# Fitting a minibinder to a DUF4296 domain

The surface this binder covers is mostly helical, with a loop at one edge, and mixes aromatic and small nonpolar side chains with polar and charged ones. It belongs to a DUF4296 domain-containing protein from Prolixibacteraceae. The 92-residue minibinder meets it with its first and third helices.

Target sequence: MKRTTHYFLLILLAVASFSCKEKKGFPKPDNLIKEKQMVDMLYDMHLNEAYANQYRFDKEIAKLESKDLYYSVLEKHGVADSVFAQSVVYYSSLPKVYERIYQQVVDRLNMLQEEANEKKEVNIQPEK

Starting binder sequence: SNAYLLVRVRPLAMVLRWFLYFFERTLIESKDPEKNERARRIIEMAEELAPRAEELLRRLEAGEDAEEEAEEFEEDYFELLGEFREFLQKFA

This is the structural model for those sequences.
Amino acid sequence: MKRTTHYFLLILLAVASFSCKEKKGFPKPDNLIKEKQMVDMLYDMHLNEAYANQYRFDKEIAKLESKDLYYSVLEKHGVADSVFAQSVVYYSSLPKVYERIYQQVVDRLNMLQEEANEKKEVNIQPEK
Amino acid sequence: SNAYLLVRVRPLAMVLRWFLYFFERTLIESKDPEKNERARRIIEMAEELAPRAEELLRRLEAGEDAEEEAEEFEEDYFELLGEFREFLQKFA
């Protein structure tokens, strides 16, 4: 066997190893929440957190337990918590996919914030 | 720019918070001592990681060089994910 052929084989193995630098995703669960619904659920959870934080001194809002902010989203979407857990663990194991999902969540939250600011453009522009 | 690292870290901070709620609920509902022991270990991992994620976000948003810390955080996070996946396979 030629030395040149041997080096190409070793180079191919090395390249394959570097191409696997990204973490391997976990096996896909049977009842995986589709990406669109995952975006919707994560968005709702963030919205609930933001609302609870904004009104944390309101007596009725202060009574809400943190788990209720997330559990109510699962009920809204008709998703069992084990199904949501399996889906989040799967998507989180795929960094590029999870980044794509979460960027959509951020984009929707930013759009909502911009709409709210336009309604409140009564007095003061943000200085920061 | 820390924009790439922020995109990677910020979503994980929320997920860690939800993991704590999931296992907190598990401990309330479950009477299985093995399931509960595993849940408590995962809670400990998440409670160590959650404040690290918050501090990392603060540093990255301030423009500080925290690439090594972000990599270490992601490695520990994926270890937690593995533990969670095993938990779901056995008990869910």
């Amino acid at each position: 066997m030629k030395r040149t052929t041997h080096y190409f084989l070793l180079i191919l193995l090395a390249v394959a190893s570097f191409s696997c630098k990204e973490k391997k995703g976990f096996p896909k669960p049977d009842n995986l929440i589709k990406e669109k619904q995952m975006v919707d659920m994560l968005y709702d959870m963030h919205l609930n957190e933001a609302y609870a934080n904004q009104y944390r001194f309101d007596k009725e809002i202060a009574k809400l337990e943190s788990k209720d902010l997330y559990y109510s989203v699962l009920e809204k979407h008709g998703v069992a918590d084990s199904v949501f857990a399996q889906s989040v663990v799967y998507y989180s194991s795929l960094p590029k996919v999870y980044e794509r999902i979460y960027q959509q969540v951020v984009d929707r939250l930013n759009m909502l914030q911009e709409e709210a600011n336009e309604k409140k453009e009564v007095n003061i522009q943000p200085e920061k | 720019s820390n924009a790439y690292l922020l995109v990677r870290v910020r979503p994980l901070a929320m997920v860690l918070r939800w993991f704590l709620y999931f296992f907190e609920r598990t401990l309330i509902e479950s009477k299985d001592p093995e399931k509960n022991e595993r849940a408590r270990r995962i809670i400990e991992m998440a409670e160590e990681l959650a404040p690290r994620a918050e501090e990392l976000l603060r540093r990255l948003e301030a423009g500080e060089d925290a690439e090594e810390e972000a990599e270490e955080f992601e490695e520990d996070y994926f270890e937690l994910l593995g533990e969670f996946r095993e938990f779901l396979q056995k008990f869910a």

Structures and outcomes alike are computed, not measured, with each effect resting on an assessment of the predicted interface. Each variant is made from, and compared with, the best design so far, called the working design.

## R85I

Problem: Is predicted binding lost with R85I?

Solution: Yes, predicted binding declines sharply. Arg85, on binder helix 3, rests against the target's loop residues Phe26 and Pro27. With isoleucine, the binder cannot be placed reliably. A short, branched side chain may be unable to lie along these rings as arginine does.

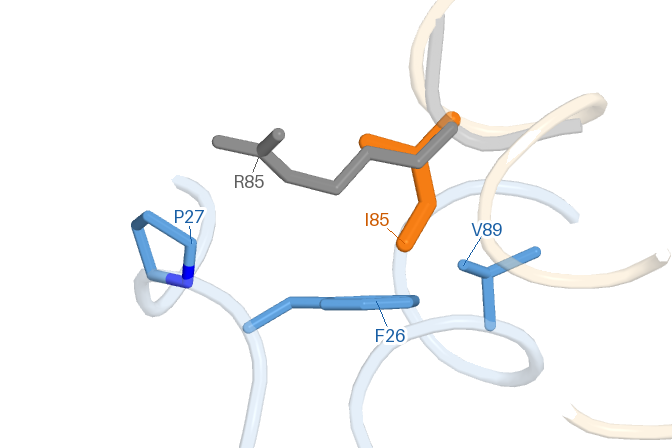
R85I is laid onto the earlier pose near target Phe26, Pro27 and Val89, with the old side chain gray, the new one orange and target residues blue. Each close-up shows one of several predicted models, with close polar atoms joined by dashes; the discussion ignores those that don't recur across predictions.

## W18I

Problem: Identify the impact of W18I on modelled binding strength.

Solution: Modelled strength is essentially unaffected, and the working design stands. Trp18, on binder helix 1, touches target Tyr70, Phe84 and Ala85. Isoleucine keeps the aromatic partners and trades Ala85 for Val88. Binder Phe19 switches from target Val88 to Val89, so local repacking may offset the missing ring.

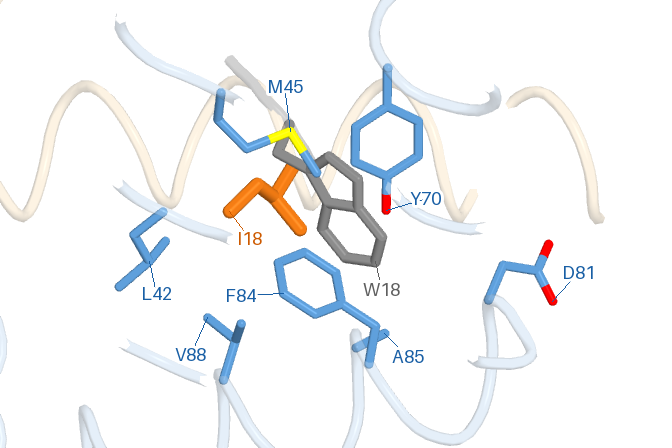
W18I is shown among target residues including Tyr70, Phe84, Ala85 and Val88.

## I28E

Problem: Is the binder predicted to bind the target better with I28E?

Solution: Yes, predicted binding is better, and I28E enters the working design. Ile28, on binder helix 1, has no consistent partner, whereas glutamate forms a salt bridge with target Lys67. The benefit could come from pairing the charges or from removing a hydrophobic side chain that the interface does not use.

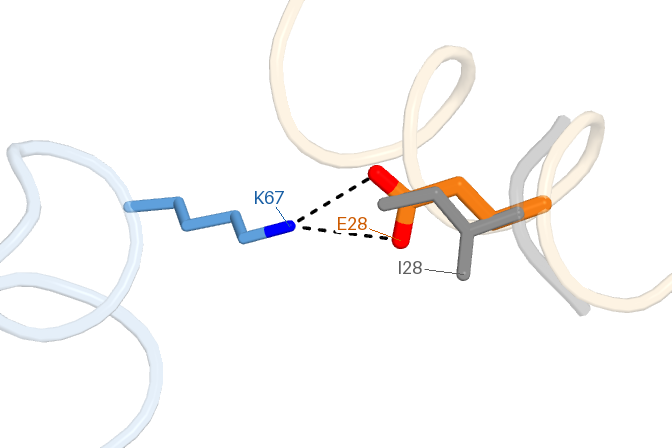
I28E is shown beside target Lys67.

## W18I with Glu28 in place

Problem: Tell me whether W18I leaves predicted binding better or worse than in the new working design.

Solution: Worse in the prediction, so binder Trp18 stays. Isoleucine again trades target Ala85 for Val88, and also reaches Met45. Farther away, binder Phe78 loses target Phe26 and binder Leu81 loses target Ser92. These losses may contribute, though the contacts do not clearly explain why the same mutation fares differently here.

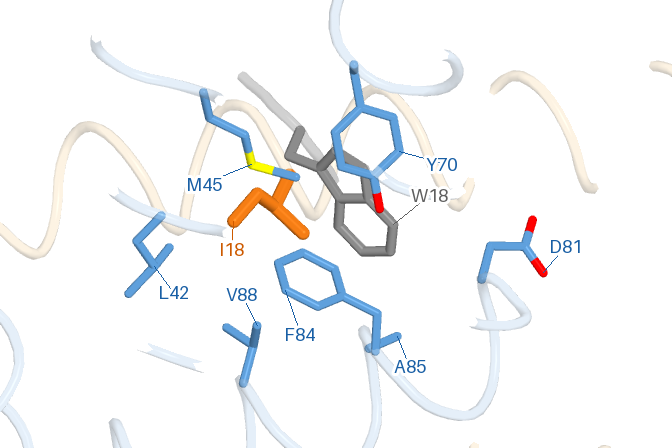
W18I is shown with target Met45, Tyr70, Phe84, Ala85 and Val88.

## L81E

Problem: Does L81E cost the design any modelled binding?

Solution: Yes, modelled binding falls steeply. Leu81, on binder helix 3, nestles among target Phe26, Val89 and Ser92, and the glutamate variant has no dependable placement. Burying a carboxylate beside nonpolar groups, with no opposite charge to meet it, is probably costly.

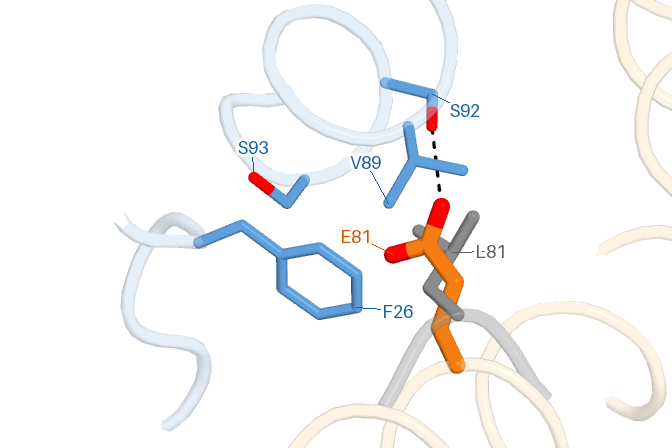
L81E is shown with target Phe26, Val89, Ser92 and Ser93.

## W18L

Problem: What is the impact of W18L on computed binding strength?

Solution: Computed strength decreases greatly. Leucine keeps target Tyr70 and Phe84 but loses Ala85, without gaining Val88 as isoleucine does. The binder shifts, and its Val7 and Phe22 part from target Glu99 and Asp81, respectively. Since leucine and isoleucine are equal in size, shape seems to matter here.

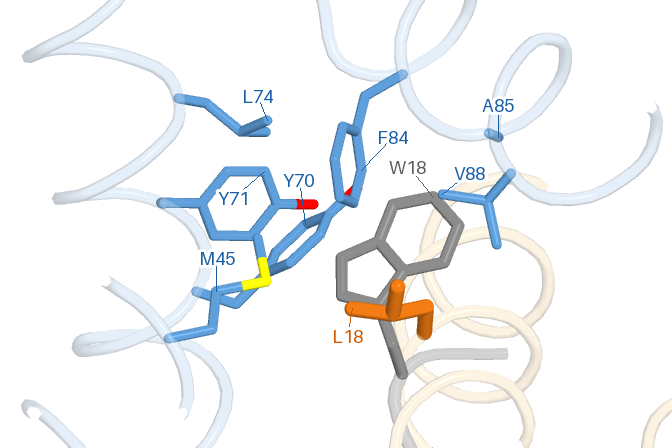
W18L is shown among target residues including Tyr70, Phe84, Ala85 and Val88.

## F78L

Problem: Should we expect the binder to bind better with F78L?

Solution: No, it is expected to bind far worse. In the working design, Phe78 on binder helix 3 touches target Lys23, Phe26 and Ser93. Leucine holds no lasting contact with the target. Although still hydrophobic, it probably lacks the reach and flat face that let the ring span this gap.

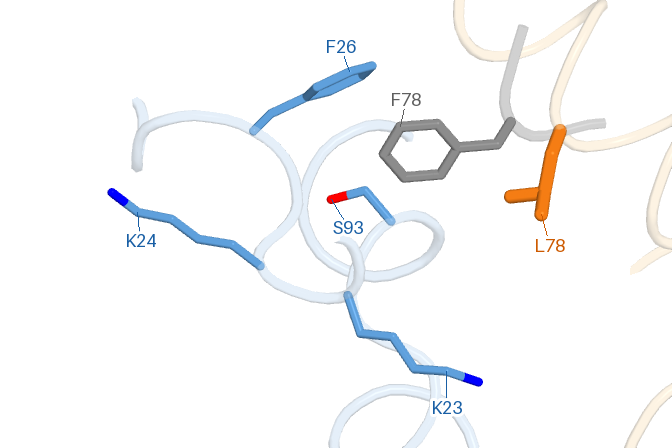
F78L is shown with target Lys23, Lys24, Phe26 and Ser93.

## W18Y

Problem: Does W18Y leave modelled binding better or worse?

Solution: Neither; modelled binding looks about equal, and binder Trp18 is retained. Tyrosine preserves the contacts with target Tyr70, Phe84 and Ala85 and adds a hydrogen bond to the backbone of Asp81. Another aromatic ring appears to fill the same role, with no evident net gain from the new bond.

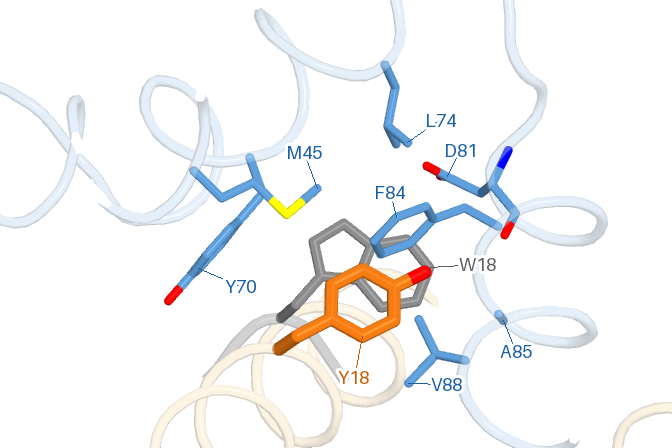
W18Y is shown with target Tyr70, Asp81, Phe84 and Ala85.

## F19N

Problem: Is binding predicted to be lost with F19N?

Solution: Yes, the predicted decline is large. Phe19, on binder helix 1, lies against target Val88, while asparagine finds no stable partner. The binder moves, and its Arg8 loses a salt bridge with target Glu99. A smaller, polar side chain likely covers the valine poorly, unsettling the whole helix.

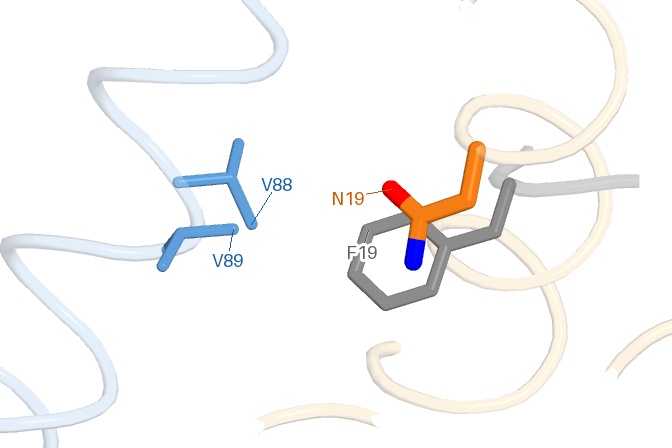
F19N is shown beside target Val88 and Val89.

## L88T

Problem: Identify the effect of L88T on predicted binding strength.

Solution: Predicted strength drops markedly. Leu88, on binder helix 3, meets target Ala85 and Gln86, but threonine makes no sustained contact. The binder changes position, and its Phe78 and Leu81 lose target Phe26 and Ser92, respectively. Threonine's shorter reach, polarity and weaker preference for helices could all contribute.

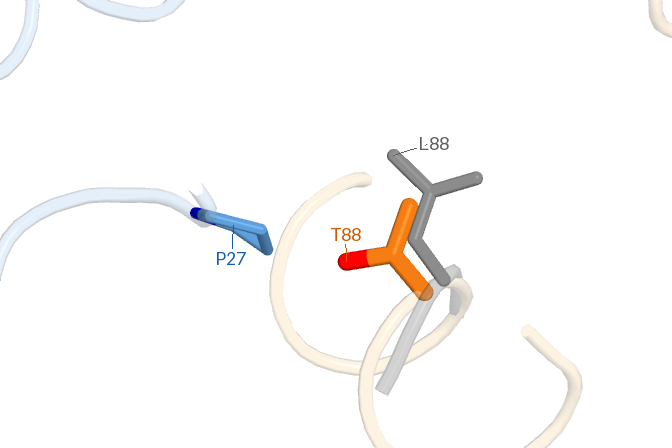
L88T is shown near target Pro27, with the old binder laid onto the new pose.

## E28A

Problem: Does the binder bind better in the model with E28A?

Solution: No, modelled binding is about the same, and binder Glu28 stays. Alanine gives up the salt bridge with target Lys67, while binder Arg25 leaves target Tyr71 and pairs with Asp81. That pairing may compensate, or the earlier gain from I28E may owe more to removing isoleucine than to adding a charge.

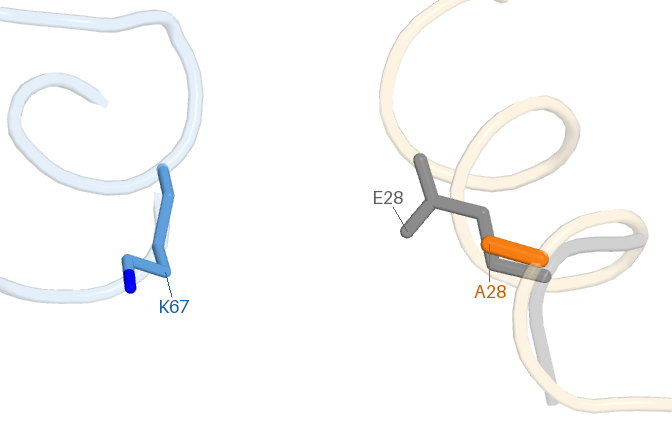
E28A is shown beside target Lys67.

## Y21I

Problem: Tell me whether Y21I makes computed binding better or worse.

Solution: Computed binding is better, and Y21I joins the working design. On binder helix 1, isoleucine keeps tyrosine's contacts with target Ser66, Lys67 and Tyr70 and adds Tyr71. Nearby, binder Trp18 leaves target Ala85 and gains Leu42 and Met45. A more compact side chain may let this stretch of helix settle more snugly.

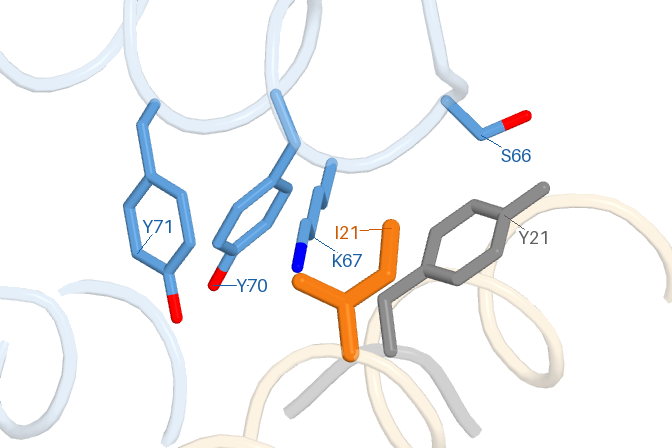
Y21I is shown with target Ser66, Lys67, Tyr70 and Tyr71.

## L81Y

Problem: Is modelled binding lost with L81Y?

Solution: Yes, modelled binding deteriorates severely. Binder Leu81 now sits against target Phe26, Val89, Ser92 and Ser93, and tyrosine leaves the arrangement of the complex uncertain. Its ring may be too bulky, or its hydroxyl too polar. Together with L81E, this suggests a site suited to a medium-sized nonpolar group.

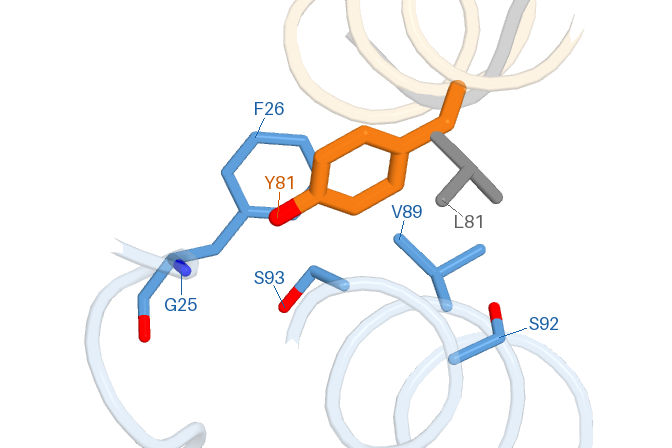
L81Y is laid onto the earlier pose near target Phe26, Val89, Ser92 and Ser93.

## R25K

Problem: How does R25K affect expected binding strength?

Solution: Expected strength is about unchanged, so Arg25 remains on binder helix 1. Lysine keeps arginine's contact with target Tyr71 and adds a salt bridge to Asp81. Charged groups must shed some water to pair, which may explain why the bridge brings no clear benefit.

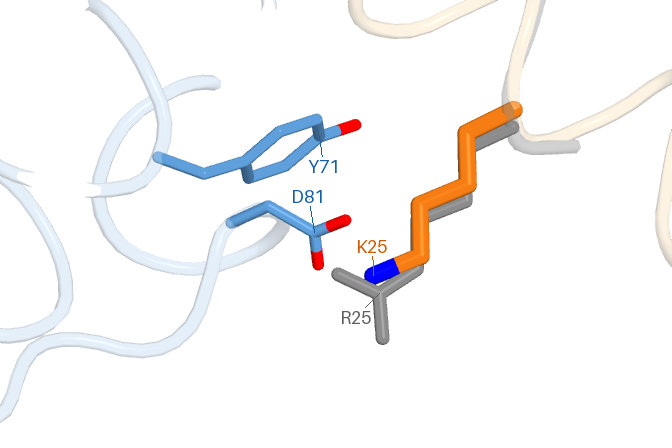
R25K is shown with target Tyr71 and Asp81.

## V15A

Problem: Is the binder predicted to bind better with V15A?

Solution: Yes, predicted binding improves, and V15A is carried forward. Val15, on binder helix 1, presses against target Val88 and Tyr98, which alanine only grazes. Meanwhile, binder Trp18 gains contact with target Val88. Alanine may make room for that larger neighbour, and it also favors helices more than valine does.

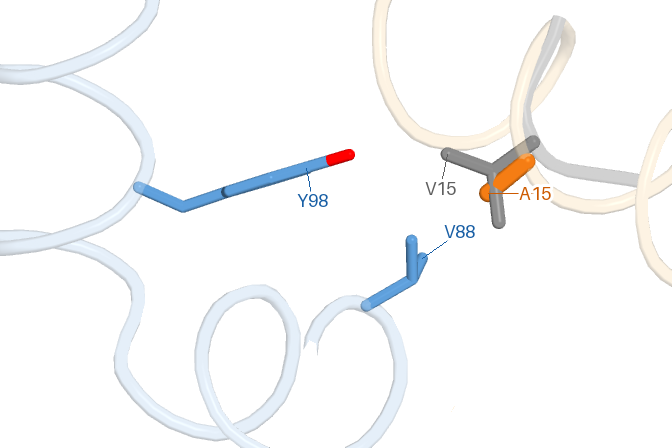
V15A is shown with target Val88 and Tyr98.

## I21P

Problem: Does I21P leave computed binding better or worse than in the working design?

Solution: Computed binding is far worse. Proline keeps target Tyr70 and Tyr71 but loses Ser66 and Lys67. The binder is displaced, breaking the salt bridge between its Glu24 and target Lys67. Proline cannot donate a backbone hydrogen bond, so it probably distorts helix 1.

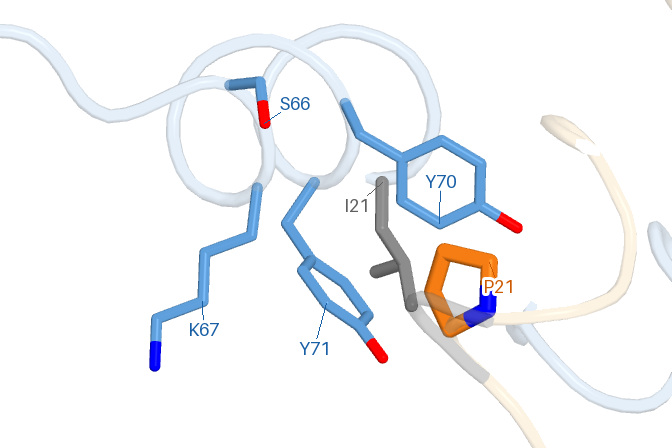
I21P is shown with target Ser66, Lys67, Tyr70 and Tyr71.

## I21T

Problem: Is predicted binding lost with I21T?

Solution: No, predicted binding is preserved, and the working design keeps Ile21. Like isoleucine, threonine touches target Ser66, Lys67, Tyr70 and Tyr71, although binder Trp18 trades target Leu42 and Met45 for Tyr71 and Leu74. Isoleucine and threonine both branch next to the backbone, suggesting that shape matters more than hydrophobicity at this partly polar site.

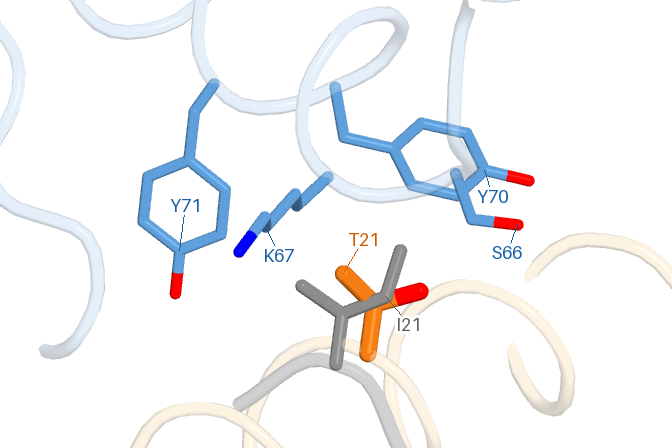
I21T is shown with target Ser66, Lys67, Tyr70 and Tyr71.

## What this target wants from a binder

The best design overall carries V15A+Y21I+I28E and is predicted to bind far better than the start, with a confidently modelled interface.

Final binder sequence: SNAYLLVRVRPLAMALRWFLIFFERTLEESKDPEKNERARRIIEMAEELAPRAEELLRRLEAGEDAEEEAEEFEEDYFELLGEFREFLQKFA

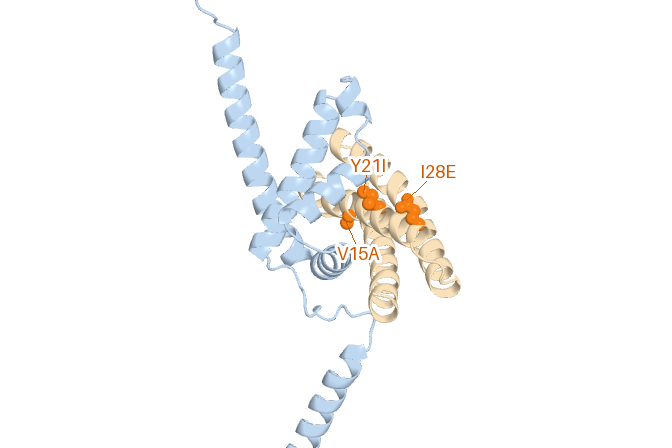
The final complex is shown with the target pale blue, the binder pale orange and the side chains that differ from the start as orange spheres.

The predictions favor well-fitted nonpolar contacts along both interface helices. On binder helix 3, they favor an aromatic ring at 78, leucine at 81 against target Phe26 and Val89, a long arginine at 85 along the target's loop, and leucine at 88 against target Ala85 and Gln86.

On binder helix 1, they favor phenylalanine at 19 over target Val88 and Val89, and tryptophan or tyrosine at 18 against target Tyr70 and Phe84. Smaller neighbours suit these rings: alanine at 15, and isoleucine or threonine at 21. Individual salt bridges appear less decisive, since lysine serves about as well as arginine at binder position 25, and alanine about as well as glutamate at 28.

The predictions argue against charge or extra bulk at binder position 81, the shorter replacements tried at 19, 78, 85 and 88, and proline at 21. They also disfavor replacing the ring at 18 with leucine or, less consistently, isoleucine.